# Reading a Binder Interface, Change by Change: A Minibinder for the Antidote Protein HigA

The target is HigA, a bacterial addiction module antidote protein; the sequence shown may be one domain of it.

Target sequence: MNEIQLNQYVPDYLVTPGEVLEEYLEAYGMTPVELADRTGLDQKTVGDLIQGNAPITLETALKLERALSRPAHFWNNLERQFQEDRARLGQGRPQRPPGKAKPVDLPVAR

Starting binder sequence: SPEEPAKGPLEEPLLYAAVILKKMKSKEDRDNYIKFLEKESAEMFKEFPRLKDVFDEYIAKVLAQQ

Here is the predicted structure of the unmutated complex.
């Protein structure tokens, strides 16, 4: 019964790695200033990451892993997915079912 | 939040879902997305009912931050 017609009723959403990072920080009560201190990144760089104005590089992902104890591949995968989604939307092409937010992936982290 | 939801299997998916919920401008879209997440997680919640409580608590927290 949860059939969703092809993207008519589910809007496309781009999710940047920075937005996920910001949500993480908020959930754990950590400020961007504290993140900068823990990672050794300057505050402008942290701000750019959160705002989606800079990509998460491999080097940054490793620093996030050390500071947050969350694997670098998690951040790298978010960046890769964002770049794919943005490229597809920039060309007016449907990506993976939009608005489904990779439903098989979200709840199956068991 | 001091009651972090998914210490374990839900945490990463809930972070992503929270970002999407915060981008949704209508209550109808948010409600539909939450129902979708519940349906996709139904077997997990049946096997591990406590995870449904964690899911509900986190979703409520995210919506209250609007």
């Amino acid at each position: 019964m949860n059939e969703i017609q092809l993207n008519q009723y589910v809007p496309d959403y781009l999710v940047t790695p920075g937005e996920v990072l910001e949500e993480y920080l908020e959930a754990y009560g950590m400020t961007p200033v504290e993140l900068a201190d823990r990672t050794g990144l300057d505050q402008k760089t942290v701000g750019d990451l959160i705002q989606g104005n800079a990509p998460i590089t491999l080097e940054t992902a490793l620093k996030l892993e050390r500071a947050l104890s969350r694997p670098a591949h998690f951040w790298n995968n978010l960046e890769r997915q964002f770049q794919e989604d943005r490229a597809r939307l920039g060309q007016g092409r449907p990506q993976r079912p939009p608005g489904k937010a990779k439903p098989v992936d979200l709840p199956v982290a068991r | 939040s001091p009651e972090e939801p998914a210490k374990g299997p839900l945490e990463e998916p809930l972070l992503y879902a929270a970002v999407i919920l915060k981008k949704m401008k209508s209550k109808e879209d948010r409600d539909n997305y939450i129902k979708f997440l519940e349906k996709e997680s139904a077997e997990m919640f049946k096997e591990f009912p406590r995870l449904k409580d964690v899911f509900d608590e986190y979703i409520a927290k995210v919506l209250a931050q609007q």

Every structure and every outcome below comes from computation, with rankings drawn from modelled interfaces; nothing has been measured at the bench.

The site on the target combines helical residues, among them Glu19, Val20, Glu23, Tyr24, Tyr28 and Phe74, with loop residues such as Tyr9, Val10, Tyr13, Val15, Arg70 and Leu106. It therefore offers greasy and aromatic surface edged with acidic side chains. The binder is a small protein of three helices, and helix 1 makes most of the contacts. Each variant below is built on the template, meaning the best design so far.

## 1. Met24 and Gln65

This variant puts tryptophan in place of Met24, in the loop after helix 1, and lysine in place of Gln65 in helix 3. In silico, the pair should lower affinity for the target, so the template stays as it is. Met24 rests against the target's Tyr13; Trp24 swings to the target's Gly99 and Ala101 instead. Lys65 does gain a salt bridge with the target's Glu26. Perhaps the large ring gives up an aromatic partner for two small residues that offer it little surface.

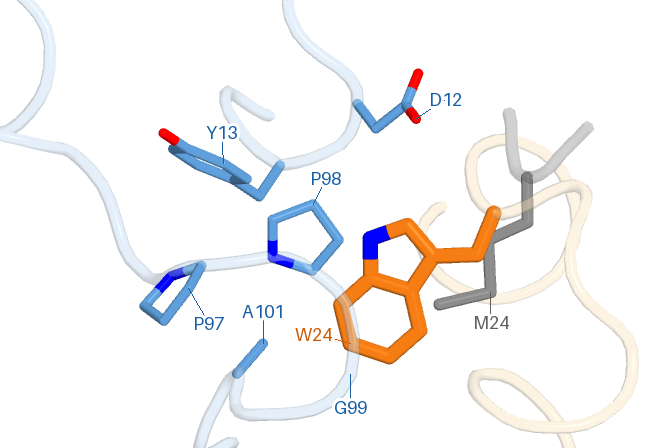
Tryptophan in place of Met24, with the old side chain gray, the new one orange and target residues including Tyr13, Gly99 and Ala101 blue. Here and below, any dashes link polar atoms that lie close in one sampled model; a bond that most other predictions lack is treated as absent in the text.

## 2. Ser1 and Tyr58

Here leucine replaces both Ser1, at the start of the chain, and Tyr58 in helix 3. Once this variant is considered, predicted binding decreases relative to the template, which is kept. Residue 1 touches nothing on the target before or after. Tyr58 hydrogen-bonds to the target's Glu23, and Leu58 makes no steady contact. A likely reason is that leucine, lacking a polar group, cannot replace that bond, though the two changes were not tested apart.

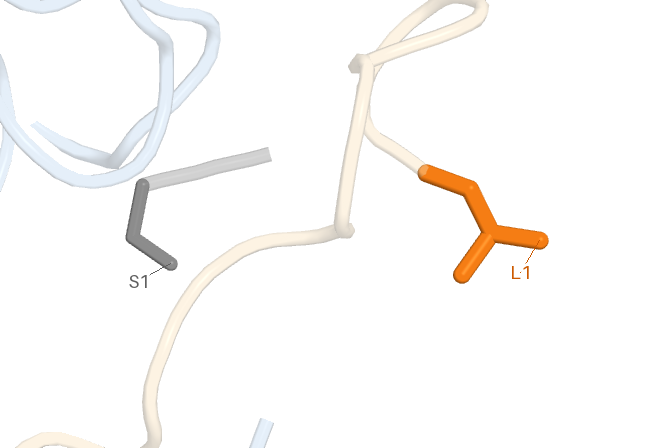
Leucine in place of Ser1, with the old binder laid onto the new pose; no target residue lies close enough to be drawn.

## 3. Lys23

The single change is glutamate in place of Lys23, near the end of helix 1. For this binder, it is predicted to hinder binding severely, and the template is unchanged. Lys23 forms a salt bridge with the target's Glu19, hydrogen-bonds to the backbone of the target's Leu14 and lies against the target's Tyr13. With Glu23 the model no longer settles on a trustworthy arrangement. The plain inference is charge: an acid now faces an acid where a base had been.

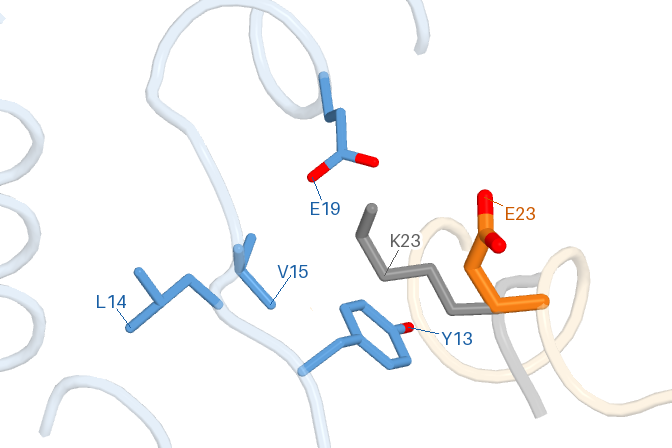
Glutamate in place of Lys23, near the target's Tyr13, Leu14, Val15 and Glu19.

## 4. Leu15 and Phe36

Histidine takes the place of Leu15, in the middle of helix 1, and leucine the place of Phe36 in helix 2. Set against the template, the pair is a predicted regression, and it is not carried forward. Leu15 contacts the target's Val20, Glu23 and Tyr24; His15 keeps the last two but loses Val20. Leu36 newly reaches the target's Val10. Histidine's more polar ring may suit the greasy part of this patch less well, but the pairing leaves the blame unassigned.

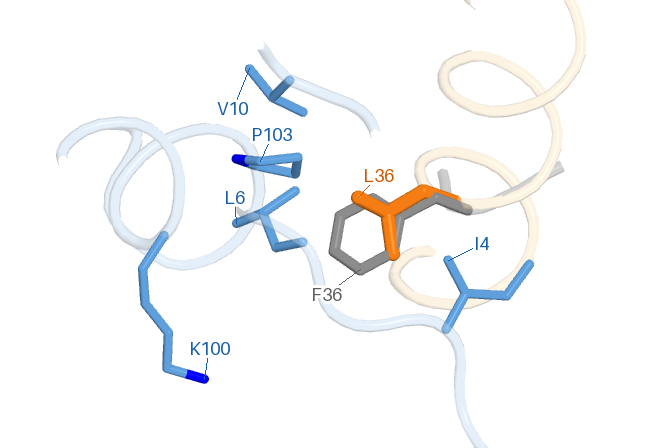
Leucine in place of Phe36, with target residues including Leu6, Val10 and Pro103.

## 5. Glu4 and Val19

This variant has alanine in place of Glu4, at the start of helix 1, and histidine in place of Val19, further along it. In silico, the combination should lower affinity for the target by a large margin, so the template stands. Glu4 lies against the target's Tyr28, while Val19 sits among the target's Val15, Glu19 and Val20. Neither new residue can be placed reliably in the model. A polar ring in Val19's largely nonpolar setting is one plausible cause; losing Glu4's contact is another.

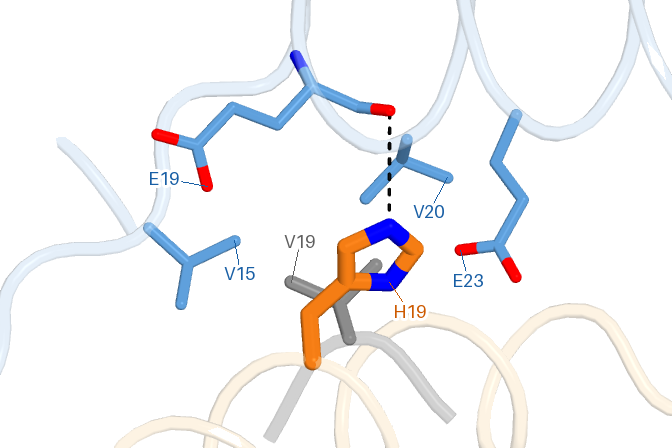
Histidine in place of Val19, near the target's Val15, Glu19, Val20 and Glu23.

## 6. Val62

Isoleucine replaces Val62 in helix 3. Once this variant is considered, binding is expected to stay level with the template, which is retained. Val62 only grazes the target's Glu23, and Ile62 does the same. Elsewhere, the binder's Glu12 loses its packing against the target's Arg70 as the pose moves. One extra carbon at the margin of the interface probably has little to act on.

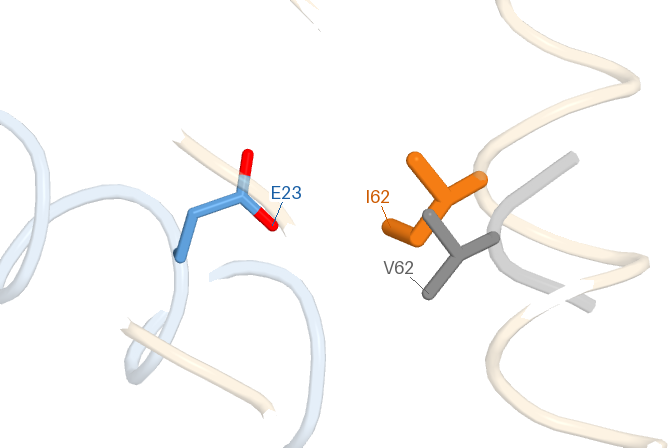
Isoleucine in place of Val62, with the target's Glu23.

## 7. Met44

Leucine stands in for Met44 in helix 2. For this binder, the change is predicted to be neutral, and the template remains in place. Met44 packs against the target's Pro107, a contact that Leu44 lacks. The pose also shifts, and the binder's Pro13 comes away from the target's Leu106. With two contacts lost and no clear penalty, the Met44 contact seems to contribute little.

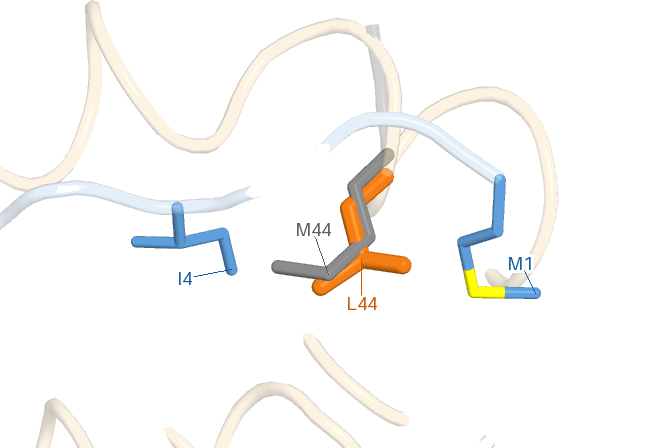
Leucine in place of Met44, with the old binder laid onto the new pose, near the target's Met1 and Ile4.

## 8. Leu10 and Glu40

Phenylalanine replaces Leu10 in helix 1, and lysine replaces Glu40 in helix 2. Relative to the template, the model sees no real change, and the pair is not adopted. Leu10 has only a faint contact with the target's Pro107, which Phe10 loses. Residue 40 has no steady partner on the target in either form. Both positions appear to lie at the edge of the interface, which fits the flat result.

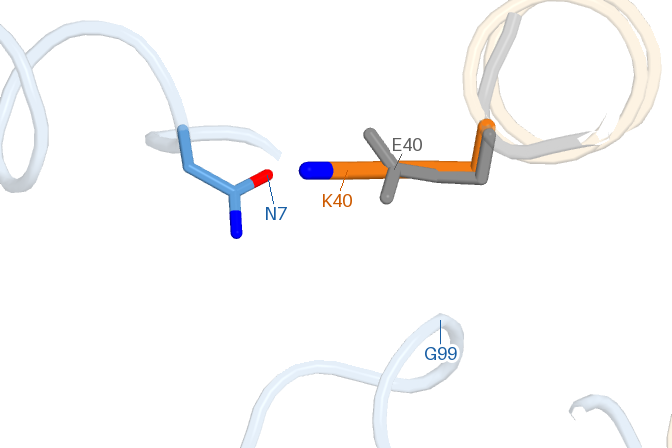
Lysine in place of Glu40, with the old binder laid onto the new pose, near the target's Asn7 and Gly99.

## 9. Lys39

Arginine takes over from Lys39 in helix 2. In silico, this should not alter affinity for the target, and the template carries on unaltered. Neither side chain holds a steady contact with the target. The swap also preserves the positive charge, so little about the binder's surface changes.

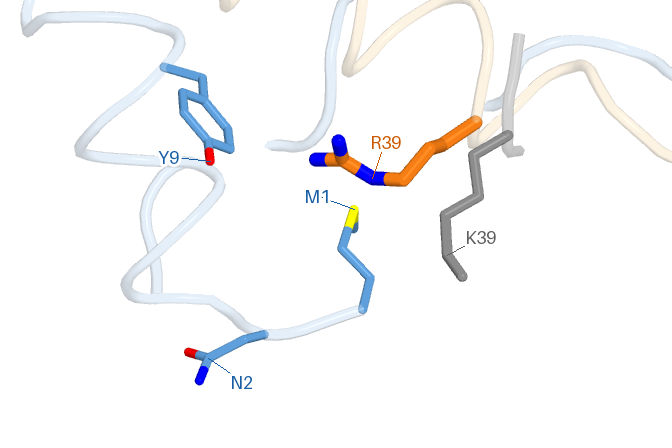
Arginine in place of Lys39, near the target's Met1, Asn2 and Tyr9.

## 10. Lys7 and Glu40

Leucine replaces Lys7, early in helix 1, together with lysine in place of Glu40. Once this variant is considered, predicted binding increases relative to the template, and both changes are carried forward. Leu7 lightly touches the target's Tyr28, where Lys7 had no steady contact; Lys40 still has none. Meanwhile the binder's Glu12 loses its packing and salt bridge with the target's Arg70. A nonpolar side chain beside an aromatic one is a reasonable partial explanation, but the contacts do not fully account for the gain or divide it between the changes.

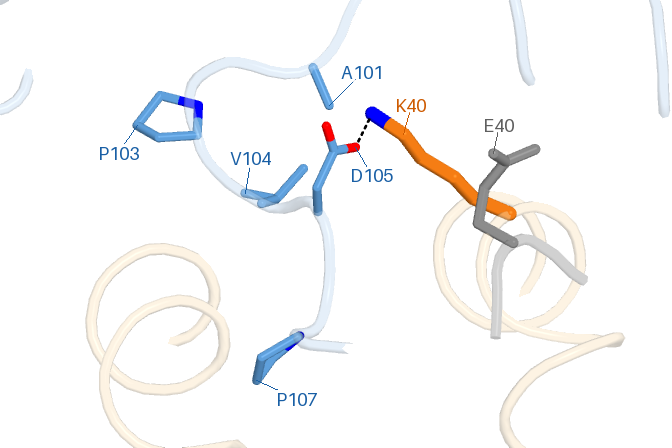
Lysine in place of Glu40, with target residues including Pro103, Val104 and Pro107.

## 11. Tyr16 and Phe36

Phenylalanine replaces Tyr16, in the middle of helix 1, and glycine replaces Phe36. For this binder, the pair is predicted to hinder binding, and the template does not change. In the current template, Tyr16 packs against the target's Val15, Leu78 and Gln81 and hydrogen-bonds to Gln81; Phe16 keeps only Val15. Phe36 had been packing on the target's Val10, while Gly36 just grazes Asn7. Losing a hydroxyl at one position and a whole side chain at the other could each contribute.

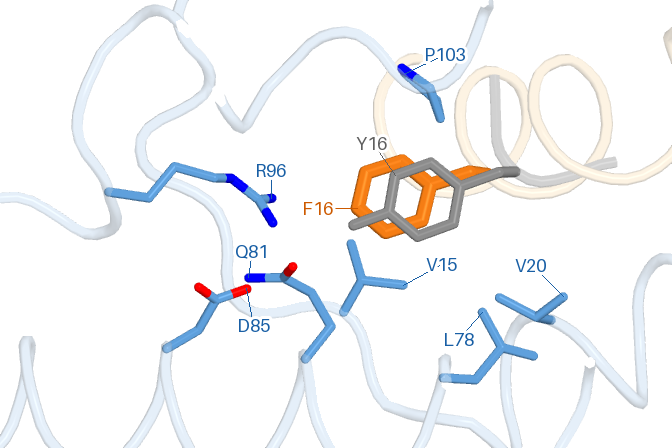
Phenylalanine in place of Tyr16, with target residues including Val15, Leu78 and Gln81.

## 12. Tyr16 and Ala18

Arginine now replaces Tyr16, alongside methionine in place of Ala18, also in helix 1. Compared with the template, this is a predicted step back, and neither change is kept. Arg16 contacts the target's Asn7 and Val15 but gives up Leu78 and Gln81. Met18 stays against the target's Glu23, as Ala18 did. Arginine's charge probably suits the nonpolar Leu78 poorly, although methionine's share is unknown.

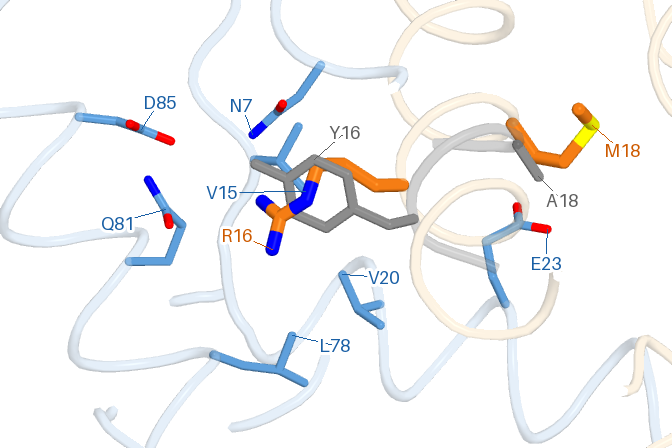
Arginine in place of Tyr16 and methionine in place of Ala18, with target residues including Val15, Glu23, Leu78 and Gln81.

## 13. Ser41

Asparagine replaces Ser41 in helix 2. In silico, this lone change should lower affinity for the target, so the template is left alone. Ser41 has no steady contact, whereas Asn41 packs against the target's Leu106. A new contact is therefore no guarantee of a gain. Here it sets a polar amide against a greasy side chain, which may be a poor match.

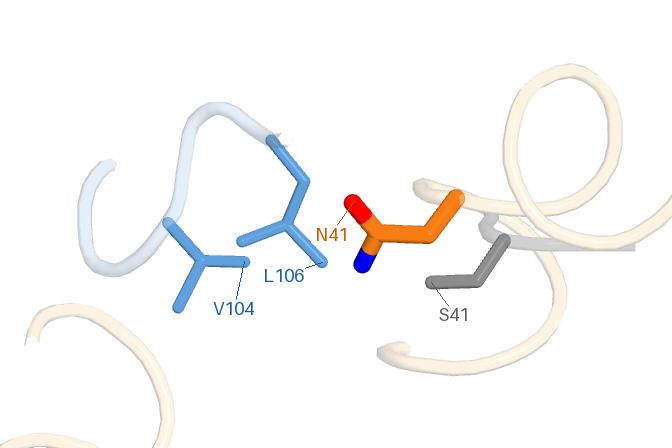
Asparagine in place of Ser41, near the target's Val104 and Leu106.

## 14. Leu15 and Glu28

Tryptophan replaces Leu15, and leucine replaces Glu28 in helix 2. Once this variant is considered, binding is expected to decrease relative to the template, which is held. Trp15 reaches much further than Leu15, touching the target's Val20, Glu23, Tyr24, Tyr28, Arg70 and Phe74. Leu28 loses a faint contact with the target's Gln5, and the binder's Glu11 no longer packs on Tyr24 and Arg70. The wider contact at residue 15 does not explain the drop; tryptophan's bulk may carry a cost the contacts do not show.

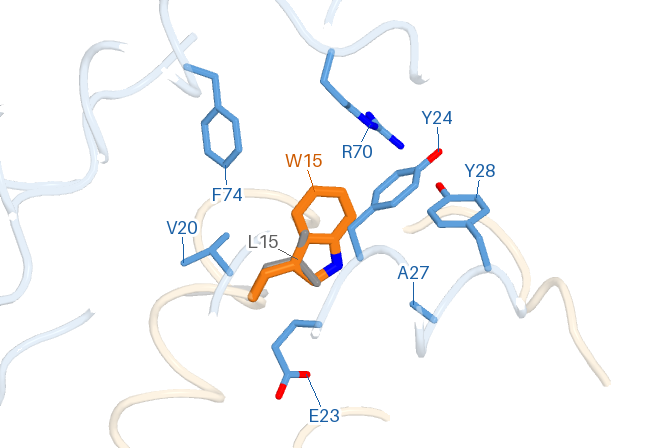
Tryptophan in place of Leu15, with target residues including Val20, Tyr24, Tyr28, Arg70 and Phe74.

## 15. Pro9 and Leu15

Alanine replaces Pro9, near the start of helix 1, and phenylalanine replaces Leu15. For this binder, the pair is predicted to help binding, and it becomes part of the template. Ala9 keeps the same slight touch on the target's Pro107. Phe15 holds Leu15's contacts with the target's Glu23 and Tyr24 and adds Ala27 and Tyr28. A nonpolar aromatic ring of moderate size seems well matched to this surface, though alanine may also have helped.

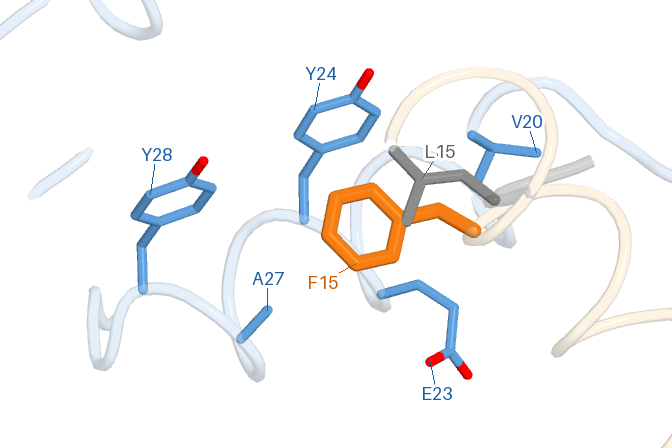
Phenylalanine in place of Leu15, with target residues including Glu23, Tyr24, Ala27 and Tyr28.

## 16. Pro13

Valine replaces Pro13 in helix 1. Measured against the template, this single change is a predicted improvement, and it is carried forward. Pro13 only brushes the target's Pro107, whereas Val13 packs against the target's Leu106. Two nonpolar side chains meeting is a simple and likely reason.

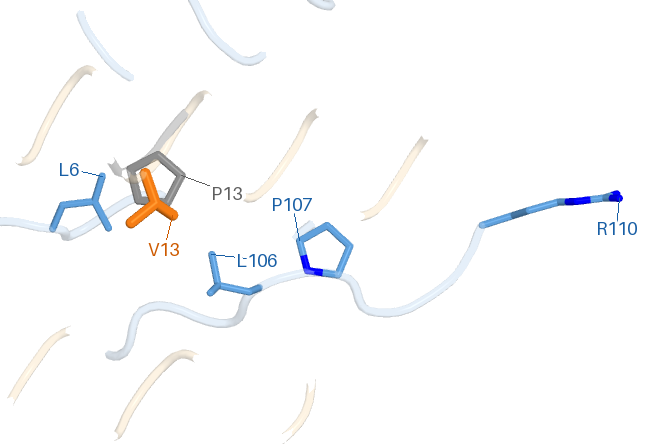
Valine in place of Pro13, with target residues including Leu106 and Pro107.

## 17. Glu11 and Phe36

Leucine replaces Glu11 in helix 1, and tyrosine replaces Phe36. In silico, the pair should not alter affinity for the target, so the template keeps its original residues. Glu11 gives up a hydrogen bond to the target's Tyr28 and a salt bridge with Arg70; Leu11 barely meets Tyr28. Tyr36 keeps Phe36's contact with the target's Tyr9, adds Pro103 and hydrogen-bonds to the backbone of Val104. Polar gains at one position may offset polar losses at the other.

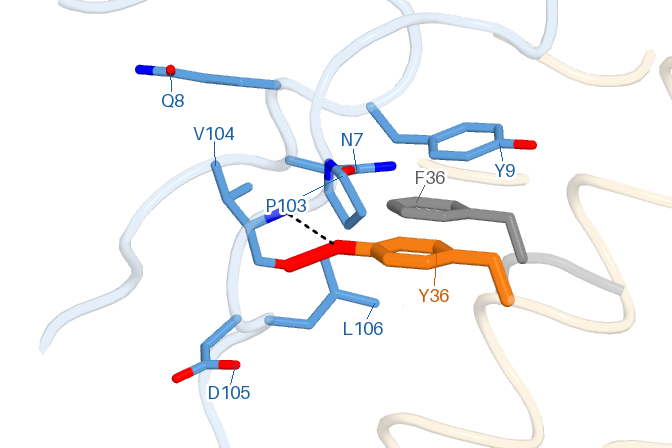
Tyrosine in place of Phe36, with target residues including Tyr9, Pro103 and Val104.

## 18. Val19

Lysine replaces Val19 in helix 1. Once this variant is considered, predicted binding decreases relative to the template, which therefore stands. Val19 packs on the target's Val15, Glu19 and Val20. Lys19 loses Val20 but gains salt bridges with the target's Glu22 and Glu23, while the binder's Lys22 loses its own with Glu26. The new charge pairs seemingly do not repay the cost of putting a charged chain in a largely nonpolar spot.

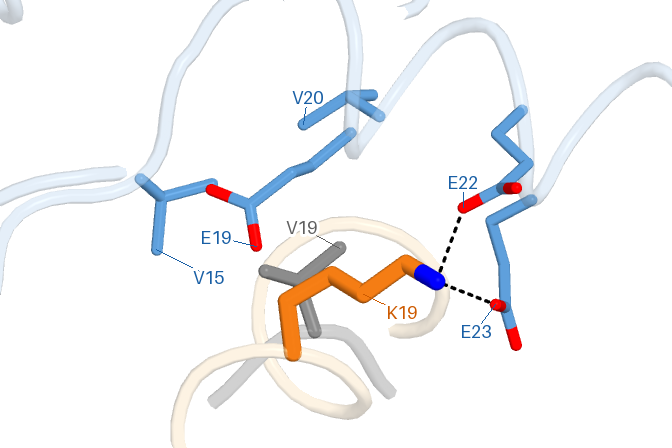
Lysine in place of Val19, near the target's Val15, Glu19, Val20, Glu22 and Glu23.

## The best design

The overall best is the template after valine replaces Pro13. It also carries Leu7, Ala9, Phe15 and Lys40, and is predicted to bind far better than the starting design.

Final binder sequence: SPEEPALGALEEVLFYAAVILKKMKSKEDRDNYIKFLEKKSAEMFKEFPRLKDVFDEYIAKVLAQQ

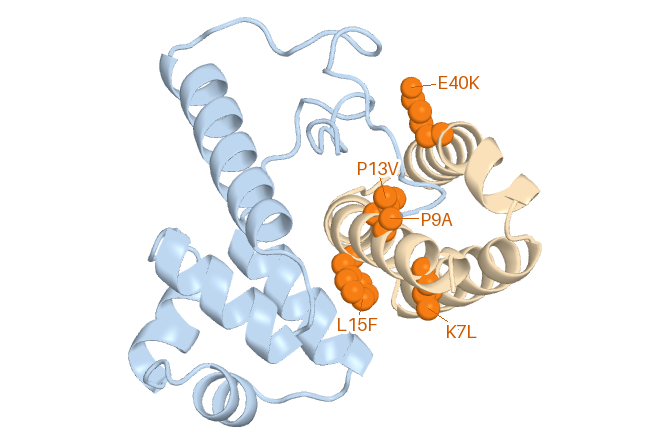
The whole final complex, target pale blue and binder pale orange, with the side chains that differ from the start as orange spheres.

## What this target wants from a binder

The predictions favor a first helix that is nonpolar at its center and charged where it meets the target's acids. Position 15 favors phenylalanine, against the target's Tyr24, Ala27 and Tyr28. Histidine and tryptophan both fared worse there, though every test at this position came with a second change. Position 13 favors valine against Leu106, the clearest gain because it was tested alone. Position 19 favors a compact nonpolar side chain: lysine alone lowers predicted binding, and histidine appeared in a variant that failed badly.

Position 23 needs a positive charge facing the target's Glu19; reversing it, with no other change, is among the most damaging steps seen. Lys22 makes similar salt bridges with Glu23 and Glu26, but was never varied. Position 16 appears to favor tyrosine, since phenylalanine and arginine both came with losses, each in a pair. Tyr58 probably earns its place through its bond to Glu23, again with some doubt. At position 36, an aromatic residue looks safer than leucine or glycine, although no test isolates it.

Positions 39, 44 and 62 tolerate the similar residues tried there, so they offer little leverage. What to avoid is acid facing the target's acids, polar or charged groups against its greasy patches, and the assumption that more contacts mean tighter binding. Asn41 and Trp15 both gained contacts in variants predicted to be worse.